# Side-chain chemistry of a nanobody against an ArsA HSP20-like domain

A binder at this site must cover β-strands and loops where acidic, basic and aliphatic side chains lie close together, fitting the hydrophobic groups without stranding the charged ones. The target is an ArsA HSP20-like domain-containing protein from an unclassified Methanoregula, possibly a single domain of it. All structures and binding effects here are computed, and none has been tested experimentally.

Target sequence: MTAGRPEENSTFDPPVHISYHGRECHICVDLPDTTEEQIRIDLEKTALTLSIIRDGSVDKKIIRIPGELRLFRKKVTSGVLEIVLEKPVTGG

Starting nanobody: QVQLQESGGGLVQAGGSLRLSCAVSGIDASIWNVYWYRQAPGKQRELVAIIFRDGDIHYADSAKGRFTISRDNTKNTVYLQMDNLKPEDTAVYYCNADRPIDEYWGQGTQVTVSS

Here is the predicted structure of the unmutated complex.
Amino acid sequence: MTAGRPEENSTFDPPVHISYHGRECHICVDLPDTTEEQIRIDLEKTALTLSIIRDGSVDKKIIRIPGELRLFRKKVTSGVLEIVLEKPVTGG
Amino acid sequence: QVQLQESGGGLVQAGGSLRLSCAVSGIDASIWNVYWYRQAPGKQRELVAIIFRDGDIHYADSAKGRFTISRDNTKNTVYLQMDNLKPEDTAVYYCNADRPIDEYWGQGTQVTVSS
Repeated sequence: MTAGRPEENSTFDPPVHISYHGRECHICVDLPDTTEEQIRIDLEKTALTLSIIRDGSVDKKIIRIPGELRLFRKKVTSGVLEIVLEKPVTGG
Repeated sequence: QVQLQESGGGLVQAGGSLRLSCAVSGIDASIWNVYWYRQAPGKQRELVAIIFRDGDIHYADSAKGRFTISRDNTKNTVYLQMDNLKPEDTAVYYCNADRPIDEYWGQGTQVTVSS
């Protein structure tokens, strides 16, 4: 029995590259034909959800991240999304 | 035990209004992204509206100007107010709540719009 979940017809699994530079975690995602307006990023302690909001659908990708990080910036250039996360500053 | 329960569907004449409710238990809906989807027979499920945990709102083009999503934190409930209904709005409407590692779906409520 498949209670509770509507039928889905697509798989969303874009290529992802992660690199580390000091206190920063850089995540690059290949997202052709996607604008920054369509992109939502949600952070939890060990995961980031990337959501692409289209007119009739939402595509989601969960990216595991180390530790507790915060979003520093995001930018789309030529079909590539760059997300920069950083460790929180102490003392404020 | 997390449960999402949709209600408020039914039969309505074209031009009429309905308010759907998604009653949430087991989690605090105000810190989740909550979605309304719909699915008509023989069609793919389509997004209708989103209320994000930061309070931002998105509507699909088919819903803009006619539907309003809102949240009542005192009742842990998300609403979809549907005005100026059309026969093409006939579908089962589902609510969905997610966070990066968790997702929950309701069972759906039928909306039928007659001409």

Numbering runs sequentially along each chain, without an antibody scheme. Each design mutates the reference, the best nanobody so far, and its mutations carry forward only if it becomes the new reference.

## Design 1: p.Asn33Phe, p.Arg53Glu and p.Pro100Leu

Binder Asn33 hydrogen-bonds to target Asp42, binder Arg53 forms salt bridges with target Asp42 and Glu44, and binder Pro100 rests on both acids, Ala47 and Thr49. Predicted affinity falls sharply, and no reliable pose emerges. Charge repulsion at Glu53 may contribute, but the mutations cannot be separated.

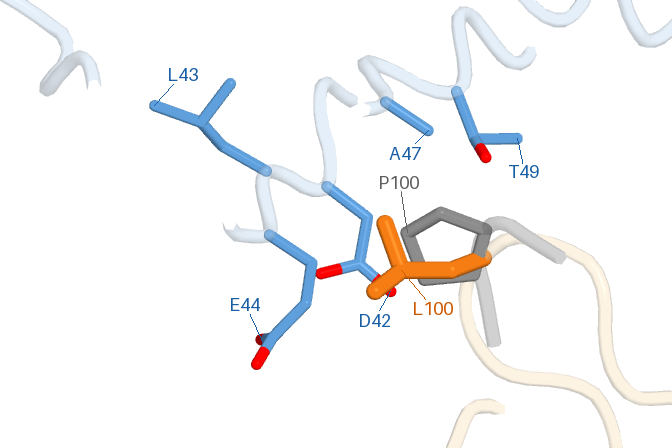
p.Pro100Leu beside target Asp42, Glu44, Ala47 and Thr49, with the old side chain gray, the new one orange and target residues blue. Here and below, any dashes link polar atoms that lie close in one sampled model; the text follows the consensus of the predictions, so the two can differ.

## Design 2: p.Asn33Arg

In CDR1, Asn33 hydrogen-bonds to target Asp42. Arginine leaves predicted affinity about unchanged. It pairs with Asp42 and reaches target Thr49 and Ser51, but approaches the like-charged Lys60, while binder Arg53 loses its Asp42 bridge. Gains and losses probably cancel.

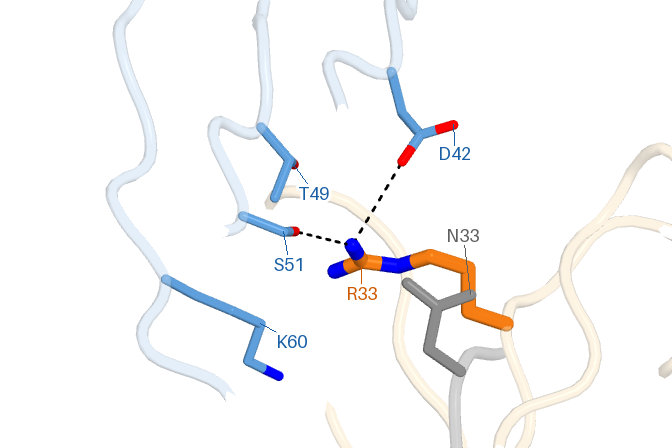
p.Asn33Arg with target Asp42, Thr49, Ser51 and Lys60.

## Design 3: p.Arg53Ser

In CDR2, Arg53 bridges target Asp42 and Glu44 and hydrogen-bonds to the Leu43 backbone. Predicted affinity holds roughly steady. Serine only grazes target Arg40 and Asp42, while binder Tyr35 gains a hydrogen bond to target Lys60. The bridges appear dispensable here.

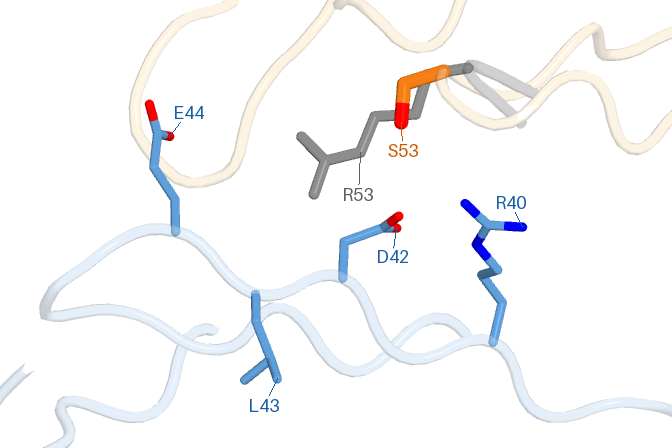
p.Arg53Ser with target Arg40, Asp42, Leu43 and Glu44.

## Design 4: p.Arg53Ile

Isoleucine replaces the same arginine facing the target's acids. This is predicted to diminish binding, and the new residue makes no lasting contact. Since serine is tolerated, the cost may come from placing a branched hydrophobe in polar surroundings.

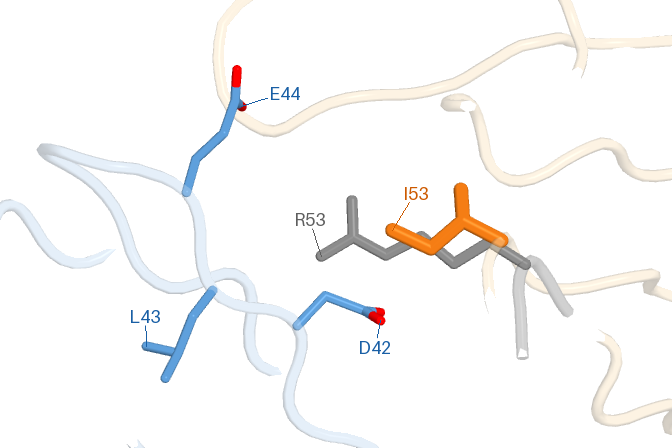
p.Arg53Ile with target Asp42, Leu43 and Glu44.

## Design 5: p.Asp56Tyr, p.His58Trp and p.Glu103Trp

Binder Asp56 brushes target Arg40, binder His58 lies against target Ile53, and binder Glu103 pairs with target Arg5 and Lys60. Predicted affinity falls steeply, leaving the pose uncertain. The combined aromatic bulk may be hard to accommodate.

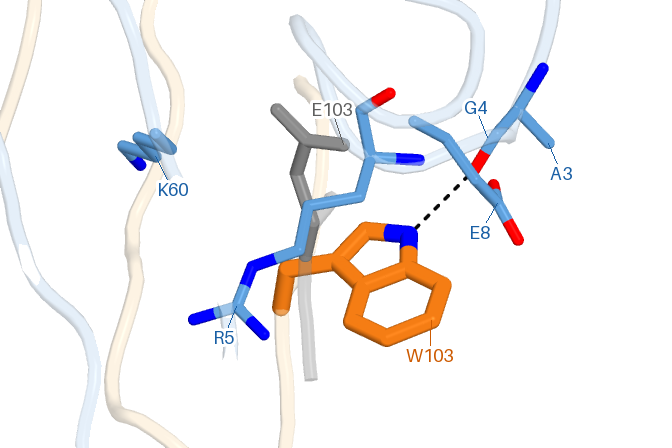
p.Glu103Trp with target Arg5, Glu8 and Lys60.

## Design 6: p.Tyr35Pro

Binder Tyr35 lies against target Val58 and Lys60. With proline, predicted affinity falls and no dependable pose is found. Losing the ring probably removes useful packing, and proline may also disturb the backbone.

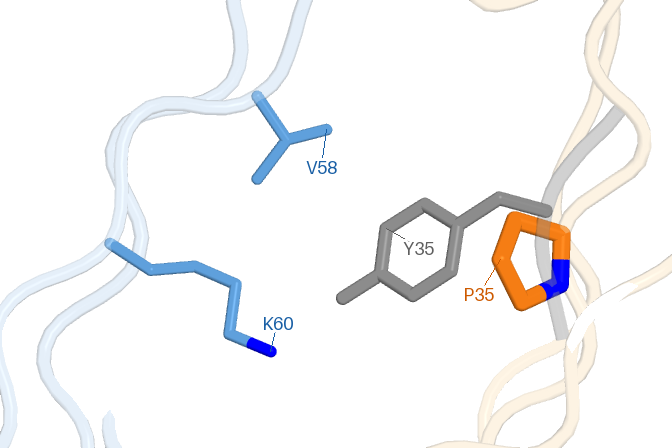
p.Tyr35Pro with target Val58 and Lys60.

## Design 7: p.Asn33Tyr, p.Asp54Ser and p.Asn96Asp

Binder Asn33 bonds to target Asp42, binder Asp54 pairs with target Arg40, and binder Asn96 skims target Lys60. The set is predicted to diminish binding greatly. Without a credible pose, the loss of polar pairings is only a possible cause.

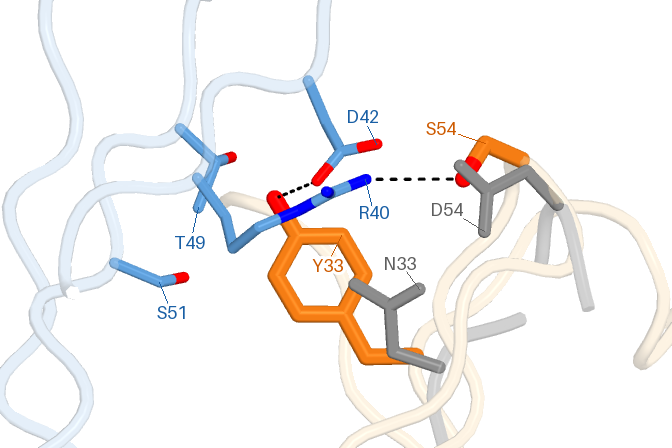
p.Asn33Tyr and p.Asp54Ser with target Arg40, Asp42, Thr49 and Ser51.

## Design 8: p.Ile50Asp

Ile50 in CDR2 nestles against target Ile53. Aspartate makes predicted affinity fall sharply, and the complex cannot be placed reliably. A carboxylate is probably costly to bury against an aliphatic partner.

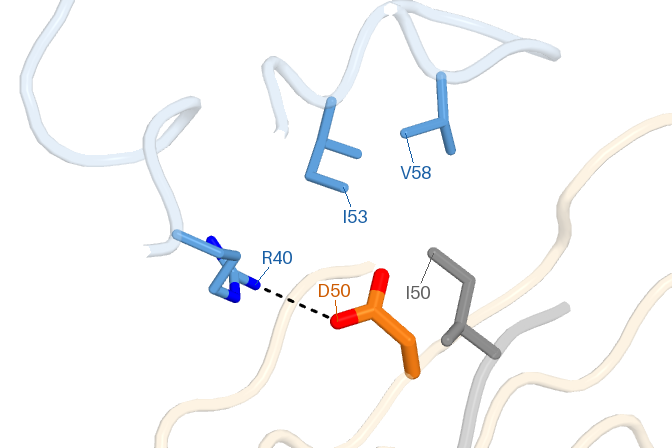
p.Ile50Asp with target Arg40, Ile53 and Val58.

## Design 9: p.Ile101Tyr

Ile101 in CDR3 scarcely reaches target Ala47 and Arg64. Tyrosine is predicted to boost binding, and this design becomes the reference. The ring settles on target Ala47 and Ile62, and binder Tyr35 gains a hydrogen bond to target Lys60. Fuller hydrophobic coverage likely explains the gain.

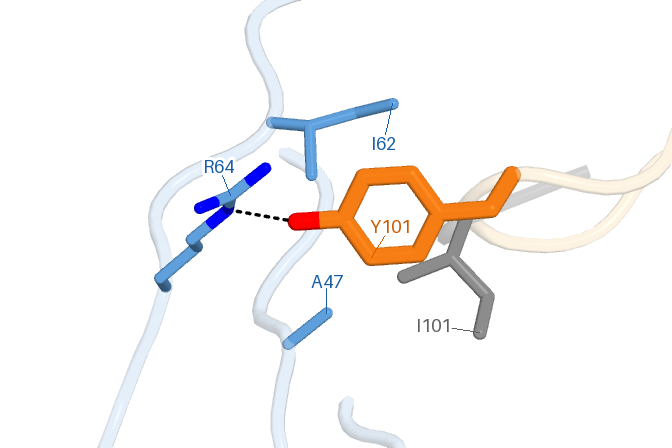
p.Ile101Tyr with target Ala47, Ile62 and Arg64.

## Design 10: p.Tyr35Leu, p.Ile50Thr and p.Tyr101Trp

Binder Tyr35, Ile50 and Tyr101 contact target Lys60, Ile53 and the Ala47–Ile62 patch, respectively. Predicted affinity falls heavily. Tryptophan keeps the patch and adds target Arg64, but Leu35 and Thr50 disengage, and binder Asn33 loses target Asp42. These losses probably dominate.

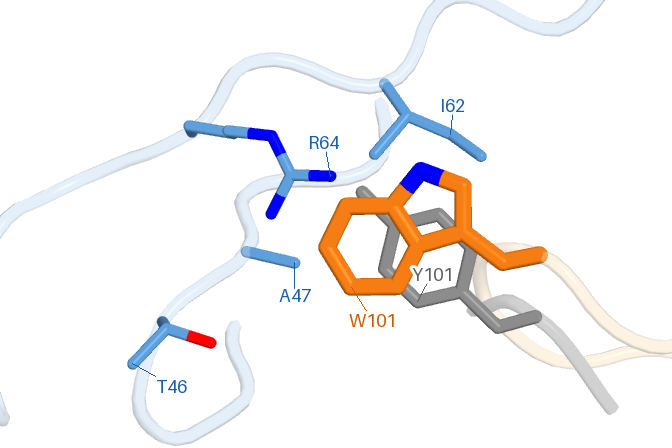
p.Tyr101Trp with target Ala47, Ile62 and Arg64.

## Design 11: p.Asp56Ile, p.His58Lys and p.Glu103Asp

In the reference, Asp56 pairs with target Arg40, His58 rests on target Ile53, and Glu103 has no stable partner. Predicted affinity rises, and all three mutations enter the reference. Ile56 only brushes target Arg40, Lys58 skims target Glu37 and Ile53, and Asp103 remains unengaged. These contacts do not explain the gain.

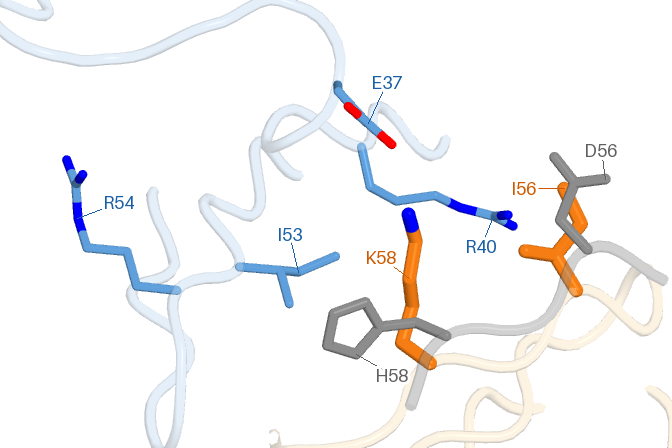
p.His58Lys and p.Asp56Ile with target Glu37, Arg40 and Ile53.

## Design 12: p.Phe52Trp, p.Lys58Met and p.Tyr101Arg

Binder Phe52 lies across target Arg40 and Ile53, binder Lys58 grazes target Glu37 and Ile53, and binder Tyr101 covers target Ile62. The combination is predicted to diminish binding severely and yields no trustworthy pose. Disrupted aromatic packing is plausible, though no mutation is isolated.

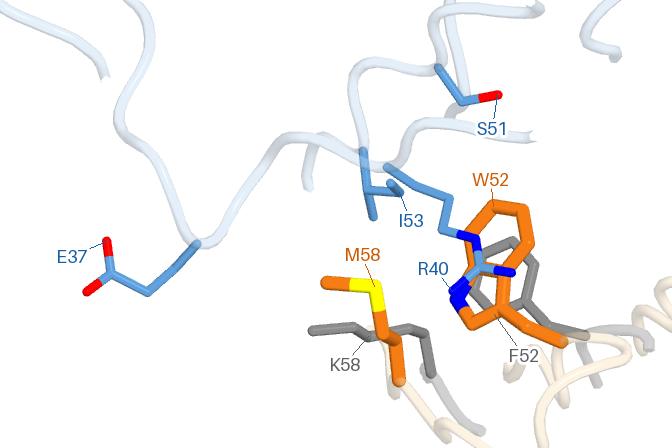
p.Phe52Trp and p.Lys58Met with target Glu37, Arg40 and Ile53.

## Design 13: p.Arg53Trp

Binder Arg53 engages target Asp42, Glu44 and the Leu43 backbone, close to the like-charged Arg40. Predicted affinity falls with tryptophan, which keeps only a hydrogen bond to Asp42. As with isoleucine, hydrophobic bulk seems ill suited to this charged patch.

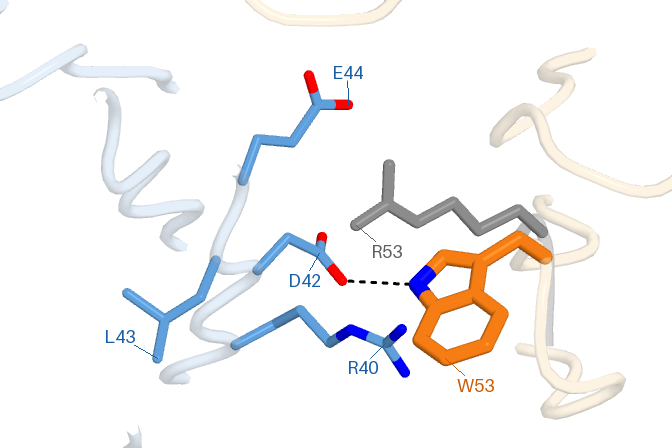
p.Arg53Trp with target Arg40, Asp42, Leu43 and Glu44.

## Design 14: p.Pro100Gly

Pro100 in CDR3 sits against target Glu44, Ala47 and Ile62. Glycine is predicted to boost binding and joins the reference. It makes only glancing contact with target Glu44, Thr49 and Ile62, so the benefit may come from a loop that settles more freely.

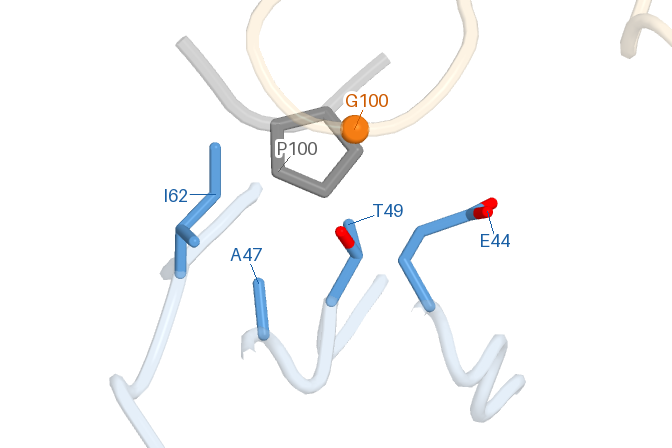
p.Pro100Gly with target Glu44, Ala47, Thr49 and Ile62.

## Design 15: p.Ile50Asn

Binder Ile50 still leans on target Ile53. With asparagine, predicted affinity falls far. The amide hardly reaches Ile53, and binder Leu47 loses target Val58. New links from binder Tyr101 to target Arg64 and binder Asp103 to target Arg5 apparently cannot replace that hydrophobic packing.

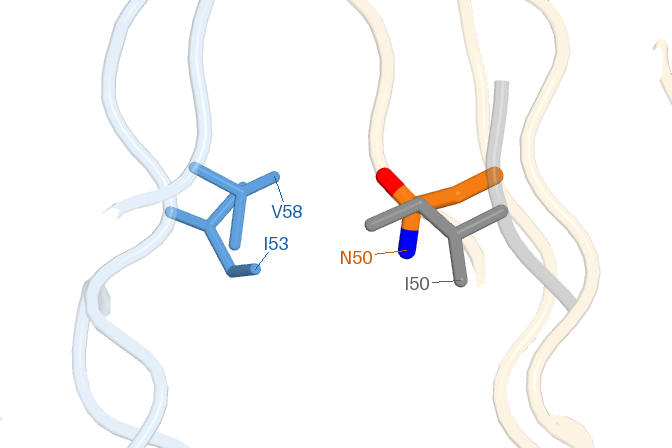
p.Ile50Asn with target Ile53 and Val58.

## Design 16: p.Asp54Val

Asp54 in CDR2 forms a salt bridge with target Arg40. Valine is predicted to diminish binding strongly, and the pose is unresolved. An acid probably matters here, either for that pairing or for the loop's shape.

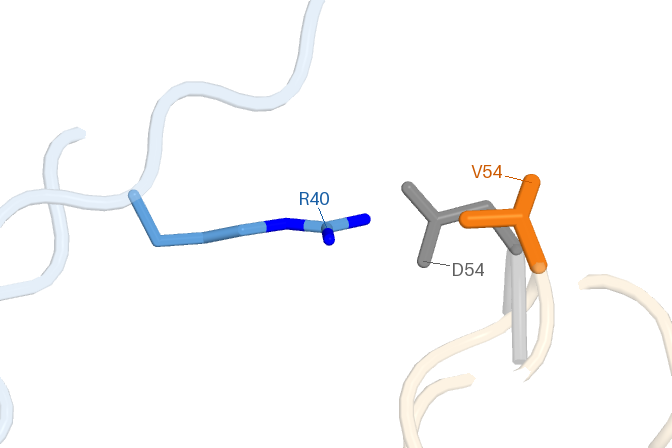
p.Asp54Val, laid onto the reference pose, with target Arg40.

## Design 17: p.Tyr35Thr

Binder Tyr35 now rests on target Val58. Predicted affinity falls steeply. Threonine makes no persistent contact, the pose shifts, and binder Ile50 leaves target Ile53 as binder Lys58 meets it. The tyrosine ring seems to keep the surfaces aligned.

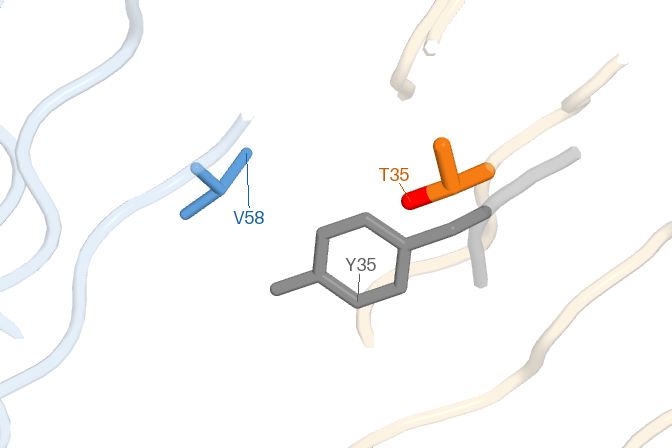
p.Tyr35Thr with target Val58.

## Design 18: p.Asn33Phe, p.Arg53Asn and p.Lys58Phe

Binder Asn33 and Arg53 share target Asp42, with Arg53 also reaching Leu43 and Glu44, while binder Lys58 hydrogen-bonds to the target's Glu37 backbone. A large fall in affinity is predicted, with no convincing pose. Disturbing these polar contacts together may be responsible.

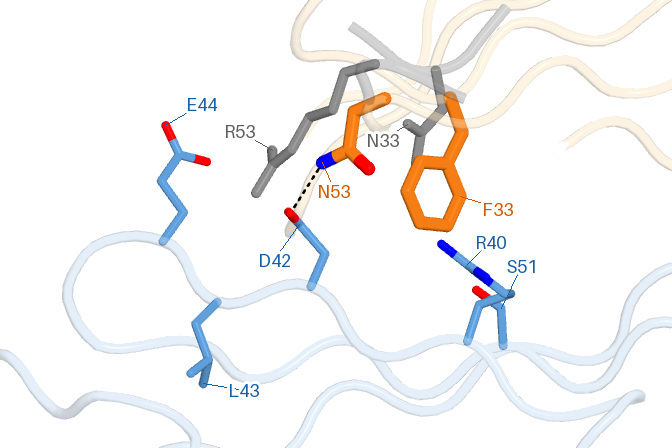
p.Arg53Asn and p.Asn33Phe with target Arg40, Asp42 and Glu44.

## Design 19: p.Asn33Gly, p.Phe52Ile and p.Asp54Glu

Binder Asn33 bonds to target Asp42, while binder Phe52 and Asp54 both engage target Arg40, the ring also covering Ile53. Predicted affinity falls sharply, and no firm pose remains. Glutamate preserves the charge, so side-chain reach or lost packing and hydrogen bonding may be the cause.

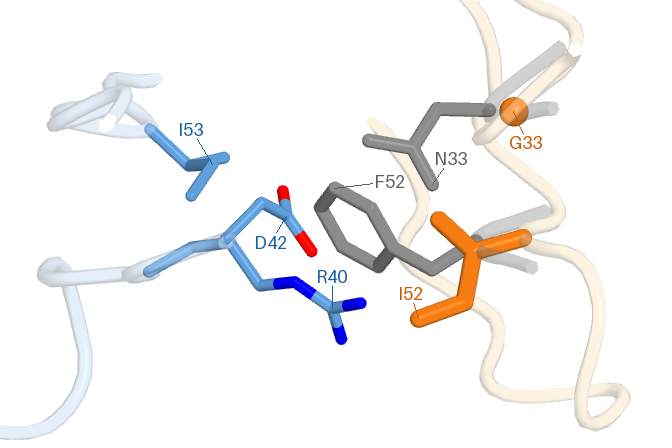
p.Phe52Ile and p.Asn33Gly, laid onto the reference pose, with target Arg40, Asp42 and Ile53.

## The resulting nanobody

Design 14 is the best overall, carrying p.Asp56Ile, p.His58Lys, p.Pro100Gly, p.Ile101Tyr and p.Glu103Asp. Its interface is modeled with confidence, and its predicted affinity is far above that of the starting nanobody.

Final sequence: QVQLQESGGGLVQAGGSLRLSCAVSGIDASIWNVYWYRQAPGKQRELVAIIFRDGIIKYADSAKGRFTISRDNTKNTVYLQMDNLKPEDTAVYYCNADRGYDDYWGQGTQVTVSS

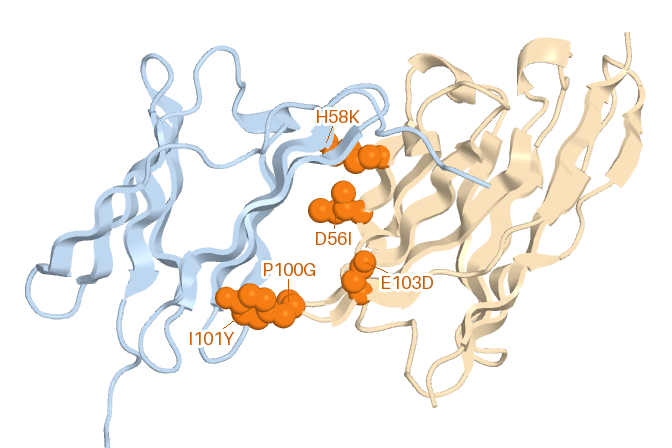
The final complex, with the target pale blue, the binder pale orange and the side chains that differ from the start as orange spheres.

## What the target asks of a binder

The predictions favor hydrophobic packing on the target's strands: binder Tyr35 and Leu47 on target Val58, binder Ile50 and Phe52 on target Ile53, and binder Tyr101 on target Ile62, following a flexible Gly100. They also favor keeping binder Asp54 opposite target Arg40 and a polar residue at binder position 33 facing target Asp42. Binder Asp98 and Arg99 pair with target Lys60 and Glu44, although neither they nor Leu47 are varied here.

At binder position 53, the predictions accept arginine or serine but disfavor hydrophobic bulk. They argue most clearly against a polar or charged residue at binder position 50, a smaller residue in place of Tyr35, and a hydrophobe in place of Asp54.